Client: My target is an RES domain-containing protein from Acrocarpospora: MPVPMPPPSCPNSARSDVIPAGTQLWRVHDAEFLPESFNPVQSDPHWGGGRFDSTKLCEPPYSYLYAAHDAGTALAETVMRDIPFSARGECAVPRRAIKGRALSRIELVRDVRVLNLVKPEDFTGVCAKISVIRAEADEYGLTRRWADWLRRKQTWAEGLRWQSNPSMTHLVLIFFGDRCDNGDAVRQVPGSSVPLDDPGYLPELNQALRPYGGYVHPVRKRPDA

My starting design is an 83-residue minibinder: GYAEMERLADQAGQASAENVDPFVMGFIKQLIIDGTDPARSIRLLRRLERVLEAHIREVDDDDIEQILEYNLAWVEYFLRKLS

Modelled complex:
């Protein structure tokens, strides 16, 4: 089912949770930037980037940081983000998806309040359908409209948290930079970074992607290089 | 519009395996924005499918092949969605 537009208003009560100070999370990021860096780039309103990216249509635009409660979820949600599944549920991941990227840990330096999109009552609370968190990347134009609308209606929300799969242990987050002390609510965990494109890491990466049907093929030897 | 989509499909048909990606992904973007005629879209997607399959059969570079397979995965996704 396609993602609907957000309604003009919702009479229901949004549901929140507090992620305590000291909580460590995992993030995949471009290795050029610190793990704690919020992305300031406004994505194209229709294509490219993540489910809840800021675009120039947002009122106002925001910087953002995606994270997950576990490493495997962070890997799958980032590396496979805009790769459609085959009819057999397989996802061929090109090596460019991991090039120049790292997996790192980050830590919250204070309590952060998020809007939940995890349980059925969470969706009712904001008049949303599950398609907001289940849609493929071709519908991210609409899911980003939901992020903007949720931010405007729920001014207390310092981020969103949603379920990556039916398991409660596979939760993903986006933090909004303007509501997270302009990024200062999040700090890197020193020494935690692992380059995704290190050949020695590939078996571990593929083990993490396998439950989601993802696989990055190893580099084959070239005949004359 | 479809004029832009046809131009991108034509460019993809003329491109080498190394250079086809931006034309295919540009087409996908325009399809998302302006693709209002499923039959016309399917015909153009079938053209892209044939171009990509031909390149995949002939390419001898793992990284290029993976990018072509990524391009093809999006083309086939839309063929399923629109059919």
């Amino acid at each position: 089912m396609p993602v609907p537009m957000p309604p003009p208003s919702c009479p229901n009560s949004a549901r929140s949770d507090v992620i305590p100070a000291g909580t460590q999370l995992w993030r995949v990021h471009d290795a050029e930037f610190l793990p704690e860096s919020f992305n300031p780039v406004q994505s194209d309103p229709h294509w490219g980037g993540g489910r809840f990216d800021s675009t120039k249509l947002c009122e106002p635009p925001y910087s953002y940081l995606y994270a997950a409660h576990d490493a495997g979820t962070a890997l799958a949600e980032t590396v496979m983000r805009d790769i459609p599944f085959s009819a057999r549920g397989e996802c061929a991941v090109p090596r460019r998806a991991i090039k120049g990227r790292a997996l790192s840990r980050i830590e919250l330096v204070r309590d952060v309040r998020v809007l939940n999109l995890v349980k059925p009552e969470d969706f009712t609370g904001v008049c949303a359908k599950i398609s907001v968190i289940r849609a493929e990347a071709d519908e991210y134009g609409l899911t980003r409209r939901w992020a903007d609308w949720l931010r405007r209606k729920q001014t207390w929300a310092e981020g969103l948290r949603w379920q990556s799969n039916p398991s409660m242990t596979h939760l993903v987050l986006i933090f909004f930079g303007d509501r997270c002390d302009n990024g200062d609510a999040v700090r890197q965990v020193p020494g935690s970074s692992v380059p995704l494109d290190d050949p020695g890491y590939l078996p571990e990466l593929n083990q993490a992607l396998r439950p989601y049907g993802g696989y990055v093929h190893p580099v084959r030897k070239r005949p004359d290089a | 519009g479809y004029a832009e989509m046809e131009r991108l499909a034509d460019q993809a048909g003329q491109a080498s395996a190394e250079n086809v990606d931006p034309f295919v992904m540009g087409f996908i973007k325009q399809l998302i924005i302006d693709g209002t005629d499923p039959a016309r879209s399917i015909r153009l997607l079938r053209r892209l499918e044939r171009v990509l399959e031909a390149h995949i059969r002939e390419v001898d570079d793992d990284d290029i092949e993976q990018i072509l397979e990524y391009n093809l995965a999006w083309v086939e996704y839309f063929l399923r969605k629109l059919s």

How does it sit?

Consultant: All structures and binding outcomes here are computed, not measured. The binder's helix 2 lies against target His46 and Trp47. Helix 4 runs from target Arg95 and Arg220 past Pro84 to Asp138. Each trial modifies the template, meaning the best design so far.

Client: Binder Ile32 packs against target Trp47 and Asp138. Does Ile32→Phe weaken or strengthen the grip?

Consultant: It greatly weakens the predicted grip, leaving no reliable pose. The ring is probably too bulky for that space.

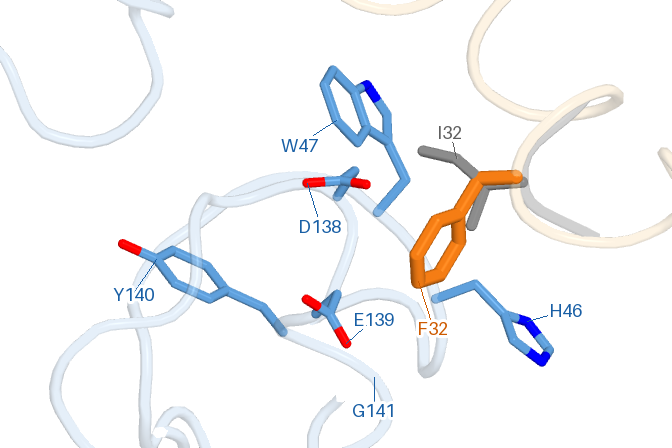
Ile32→Phe overlaid on the template's pose near target Trp47 and Asp138, with the old side chain gray, the new orange and target residues blue. Dashes in these pictures mark polar contacts in a single prediction; the text counts only contacts that most of the models share.

Client: Binder Ile28 touches target Trp47, and Glu65 pairs with target Arg220. How would you classify binding after Ile28→Leu/Glu65→Arg?

Consultant: Sharply decreased, in the prediction, with no dependable placement. Facing arginines may repel, or leucine may fit the tryptophan poorly.

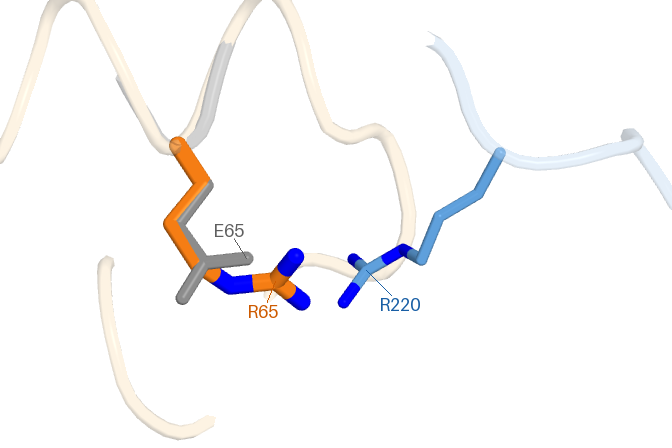
Glu65→Arg overlaid on the template's pose beside target Arg220.

Client: I might order Ile28→Leu/Asp62→Glu/Asp63→Glu/Glu65→Asn. Besides those same positions, it alters two aspartates that pair with target Arg95, with Asp62 also holding target Arg220. Better or worse?

Consultant: Far worse; predicted binding drops and the pose is uncertain. Disturbed salt bridges could explain it, as could the recurring Leu28.

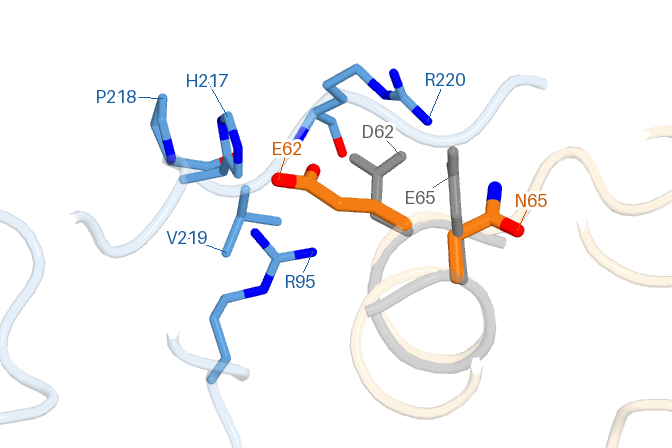
Asp62→Glu/Glu65→Asn overlaid on the template's pose near target Arg95 and Arg220.

Client: I'm planning Asp21→Leu/Ile33→Leu/Gln66→Lys/Arg80→Phe. The originals respectively touch target Arg96, His46, Pro94 with Arg95, and Phe85 with Ala87. What happens to binding?

Consultant: It is expected to fall steeply, and no convincing complex forms. Leu21 and Phe80 cannot keep their predecessors' polar bonds, and Lys66 may repel target Arg95, but the effects are entangled.

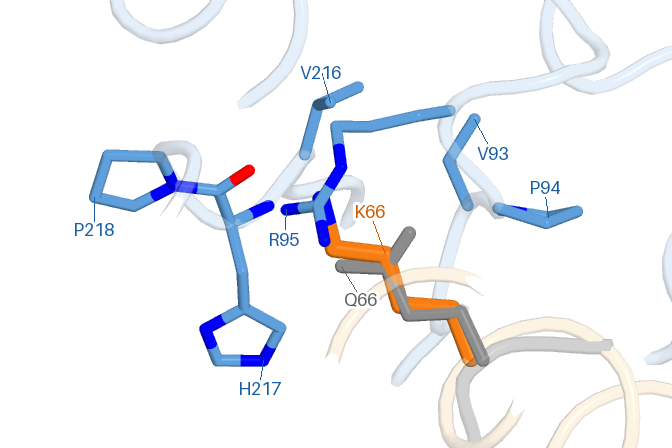
Gln66→Lys overlaid on the template's pose near target Pro94 and Arg95.

Client: Binder Tyr77 touches target Pro84 and Glu136 and hydrogen-bonds to Asp138, while binder Arg80 bonds to the target's Phe85 backbone. What does Tyr77→Ile/Arg80→Asp do to the grip?

Consultant: It weakens the modelled grip severely, without a trustworthy pose. Losing those hydrogen bonds and adding an acid near an acidic patch may both hurt.

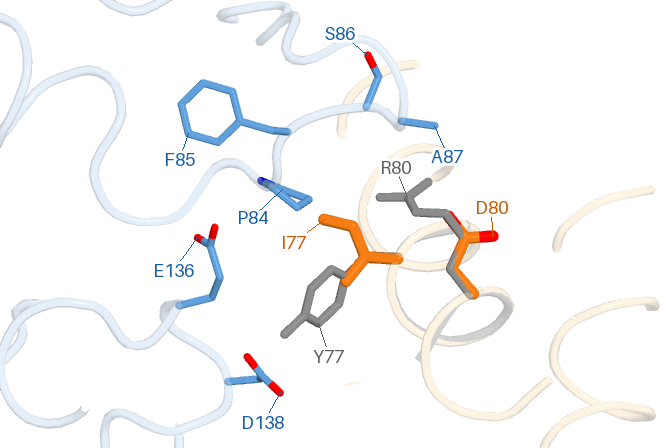
Tyr77→Ile/Arg80→Asp overlaid on the template's pose near target Pro84, Phe85 and Asp138.

Client: Classify Arg80→Ser alone, replacing the side chain that reaches target Phe85 and Ala87.

Consultant: Predicted binding is greatly decreased, and placement is unreliable. Serine is probably too short to reach that backbone.

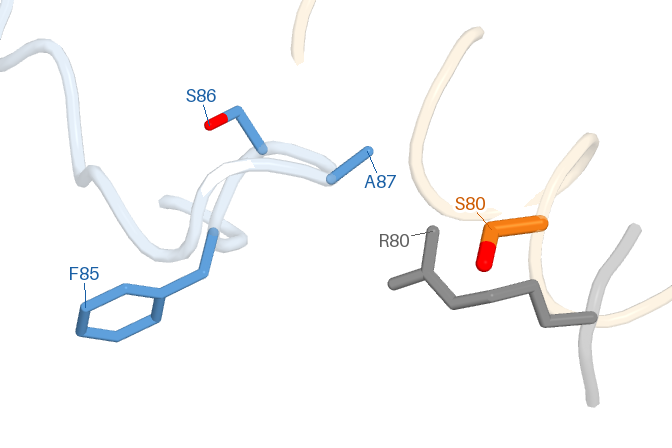
Arg80→Ser with target Phe85, Ser86 and Ala87.

Client: Binder Glu65 pairs with target Arg220, and Ala73 rests on target Pro84. Would Glu65→His/Ala73→Ile bind better or worse than the template?

Consultant: Worse, by prediction. Ile73 still touches target Pro84, but His65 has no lasting partner, and binder Asp62 also loses its bridge to target Arg220. A new hydrogen bond from binder Glu69 to target His217 apparently cannot compensate.

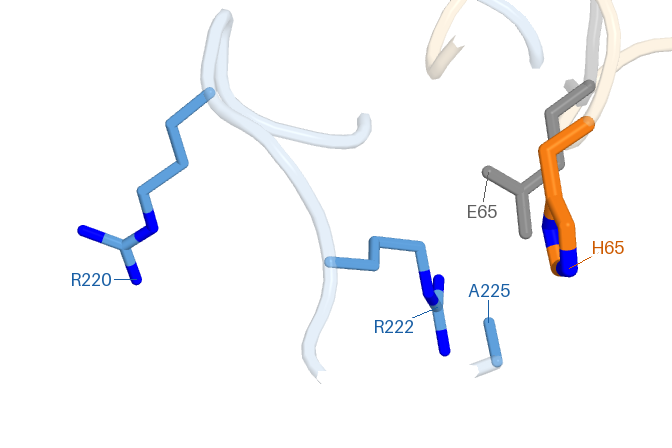
Glu65→His with target Arg220 and Arg222.

Client: Suppose I introduce Tyr77→Val, removing the ring against target Pro84, Glu136 and Asp138. What happens?

Consultant: Computed binding decreases sharply. Valine keeps only the Pro84 contact, and binder Asp62, Tyr70 and Arg80 lose interactions too. Tyrosine's reach and hydroxyl may steady the whole helix.

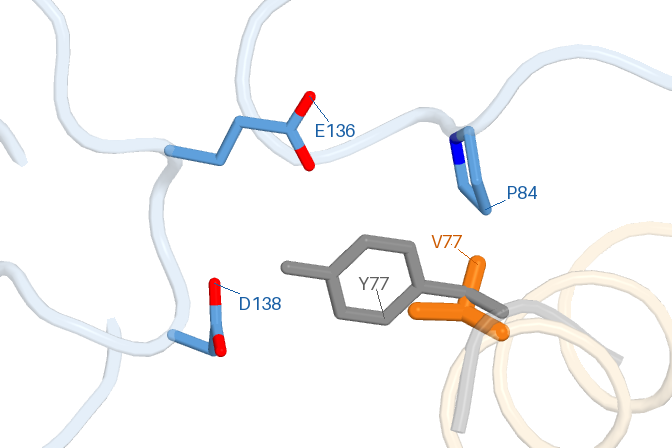
Tyr77→Val with target Pro84, Glu136 and Asp138.

Client: Binder Arg80 holds the target's Phe85 backbone, and Lys81 pairs with target Asp138. Does Arg80→Ser/Lys81→Tyr loosen or tighten the grip?

Consultant: It loosens the predicted grip greatly, with no credible pose. Ser80 is damaging by itself, so this says little about Tyr81.

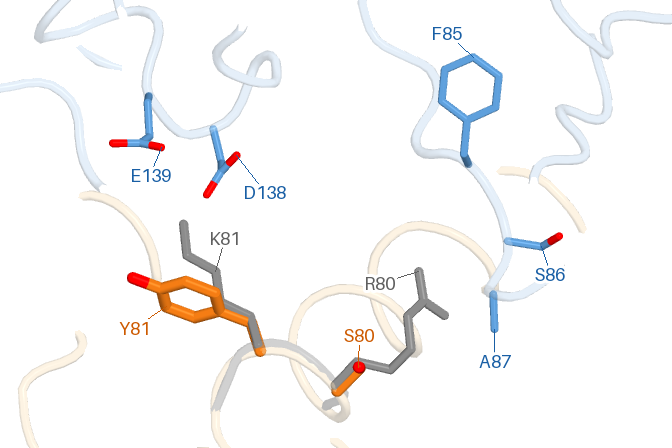
Arg80→Ser/Lys81→Tyr overlaid on the template's pose near target Phe85 and Asp138.

Client: Binder Asp62 bridges to target Arg95 and Arg220, and Ile67 leans on target Arg96. Classify Asp62→Tyr/Ile67→Thr.

Consultant: Predicted binding is essentially unchanged, so the starting design remains the template. Tyr62 lies against target His217, and Thr67 grazes target Pro94 and Arg96. Binder Gln66 shifts its hydrogen bond from the target's Arg95 backbone to that of Val93. Gains and losses seem to cancel.

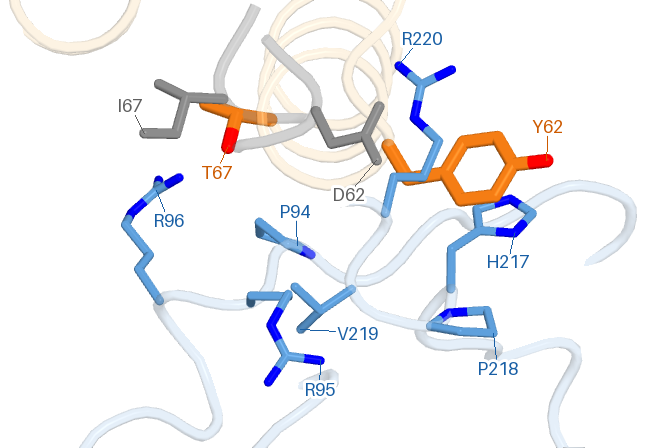
Asp62→Tyr/Ile67→Thr with target Arg95, Arg96, His217 and Arg220.

Client: I'm considering ordering Asp21→Glu/Asp63→Glu. These aspartates pair with target Arg96 and Arg95, respectively. Better or worse?

Consultant: Better; predicted binding improves, and this becomes the template. Glu21 keeps the bridge to target Arg96, while Glu63 has no stable contact. Extra length may ease that bridge's geometry, but the contacts don't clearly explain the gain.

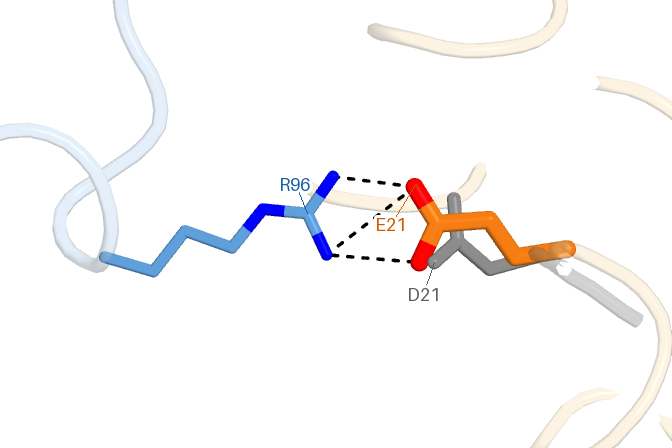
Asp21→Glu with target Arg96.

Client: I'm planning Met25→Gln/Val51→Ile/Ile67→Asn/Tyr70→Val. In this template, Met25 touches target Trp47, Ile67 target Arg96, and Tyr70 target Ile83. Val51, in helix 3, has no regular target partner. What happens?

Consultant: Modelled binding increases, and all four changes carry forward. Gln25 hydrogen-bonds to target Trp47, and Asn67 to target Arg96. Val70 meets target Ile83 and Pro94, while Ile51 stays off the interface. The added hydrogen bonds plausibly help, though no single change can take the credit.

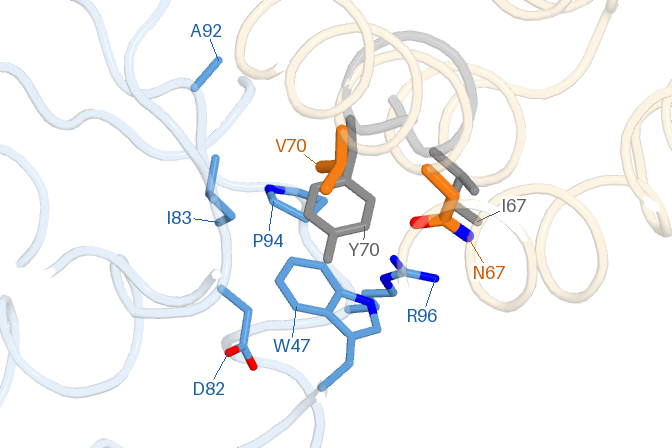
Ile67→Asn/Tyr70→Val with target Ile83, Pro94 and Arg96.

Client: Binder Glu69 only brushes target His217. Does Glu69→Arg weaken or strengthen the grip?

Consultant: It strengthens the predicted grip and joins the template. Arg69 merely skims target Cys91, while binder Arg80 gains a hydrogen bond to target Ser86 and Val70 leaves target Ile83. The benefit may be indirect, through a small shift of helix 4.

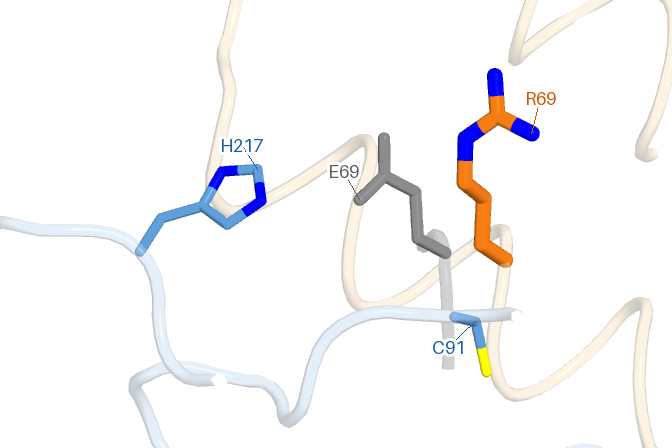
Glu69→Arg with target Cys91 and His217.

Client: Classify Arg80→Tyr, replacing the arginine now bonded to target Ser86.

Consultant: Expected binding is heavily decreased, with no settled pose. Since serine also fares badly, this position probably needs arginine's combination of reach, charge and hydrogen-bond donors.

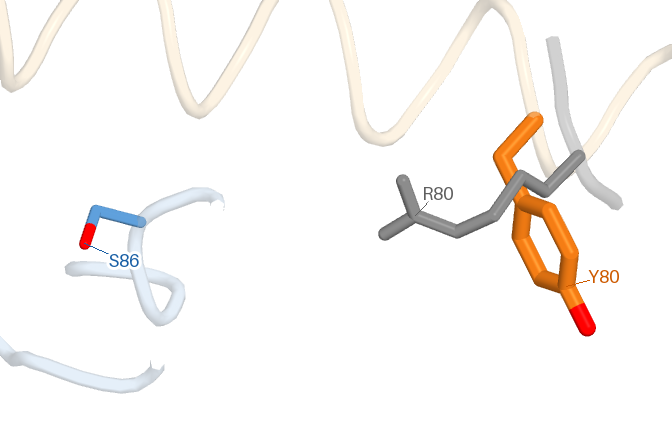
Arg80→Tyr with target Ser86.

Client: Binder Gln25 bonds to target Trp47, and Tyr77 contacts target Glu136 and Asp138. Would Gln25→Met/Tyr77→Lys bind better or worse?

Consultant: Far worse, in the prediction. Met25 rests on target Trp47, and Lys77 forms salt bridges with both target acids, but binder Arg80 loses its bond to target Ser86. Charge pairing may be a poor substitute for tyrosine's packing, although losing Gln25's hydrogen bond could contribute.

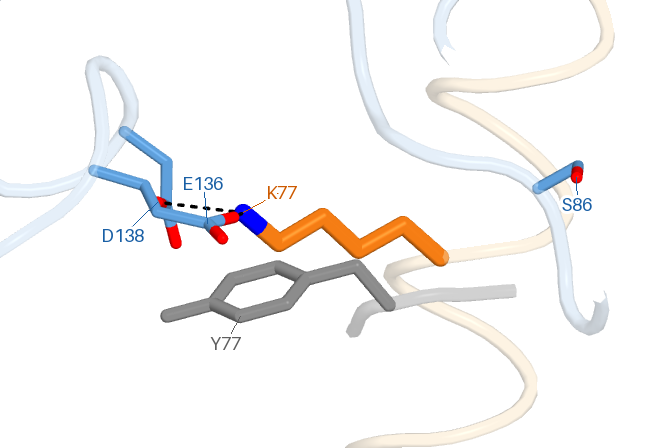
Tyr77→Lys with target Ser86, Glu136 and Asp138.

Client: Which design comes out best overall?

Consultant: The one carrying Asp21→Glu/Met25→Gln/Val51→Ile/Asp63→Glu/Ile67→Asn/Glu69→Arg/Tyr70→Val. It is predicted to bind far better than the start, with a confidently modelled interface.

Its sequence is: GYAEMERLADQAGQASAENVEPFVQGFIKQLIIDGTDPARSIRLLRRLERILEAHIREVDDDEIEQNLRVNLAWVEYFLRKLS

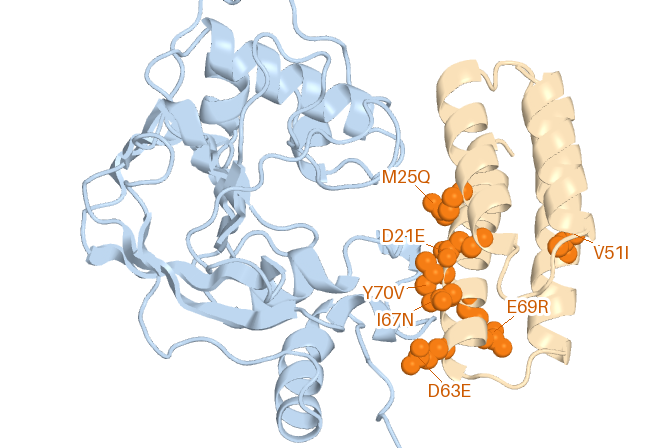
The final complex, with the target pale blue, the binder pale orange and side chains differing from the start as orange spheres.

Client: What does this target want from a binder?

Consultant: The predictions favor a snug hydrophobic center, with binder Ile28, Ile32 and Trp74 around target Trp47, and Ala73 and Trp74 against target Pro84. Trp74's role rests on its contacts alone, since no trial changes it. Beside that center, they favor tyrosine at binder position 77, packing and hydrogen-bonding at target Asp138, which binder Lys81 also pairs with, and arginine at 80, reaching target Ser86.

Around the edge, the favored design offers polar partners: Glu21 and Asn67 for target Arg96, Gln25 for target Trp47, Gln66 for the target's Arg95 backbone, and Glu63, which in the final model pairs with target Lys99. Support for these comes from combined changes, whereas Arg69 helps on its own.

The predictions argue against phenylalanine at binder position 32, giving up the ring at 77, or replacing Arg80. They also warn against judging a design by its salt bridges, since one variant loses some at no apparent cost and another gains some yet fares far worse.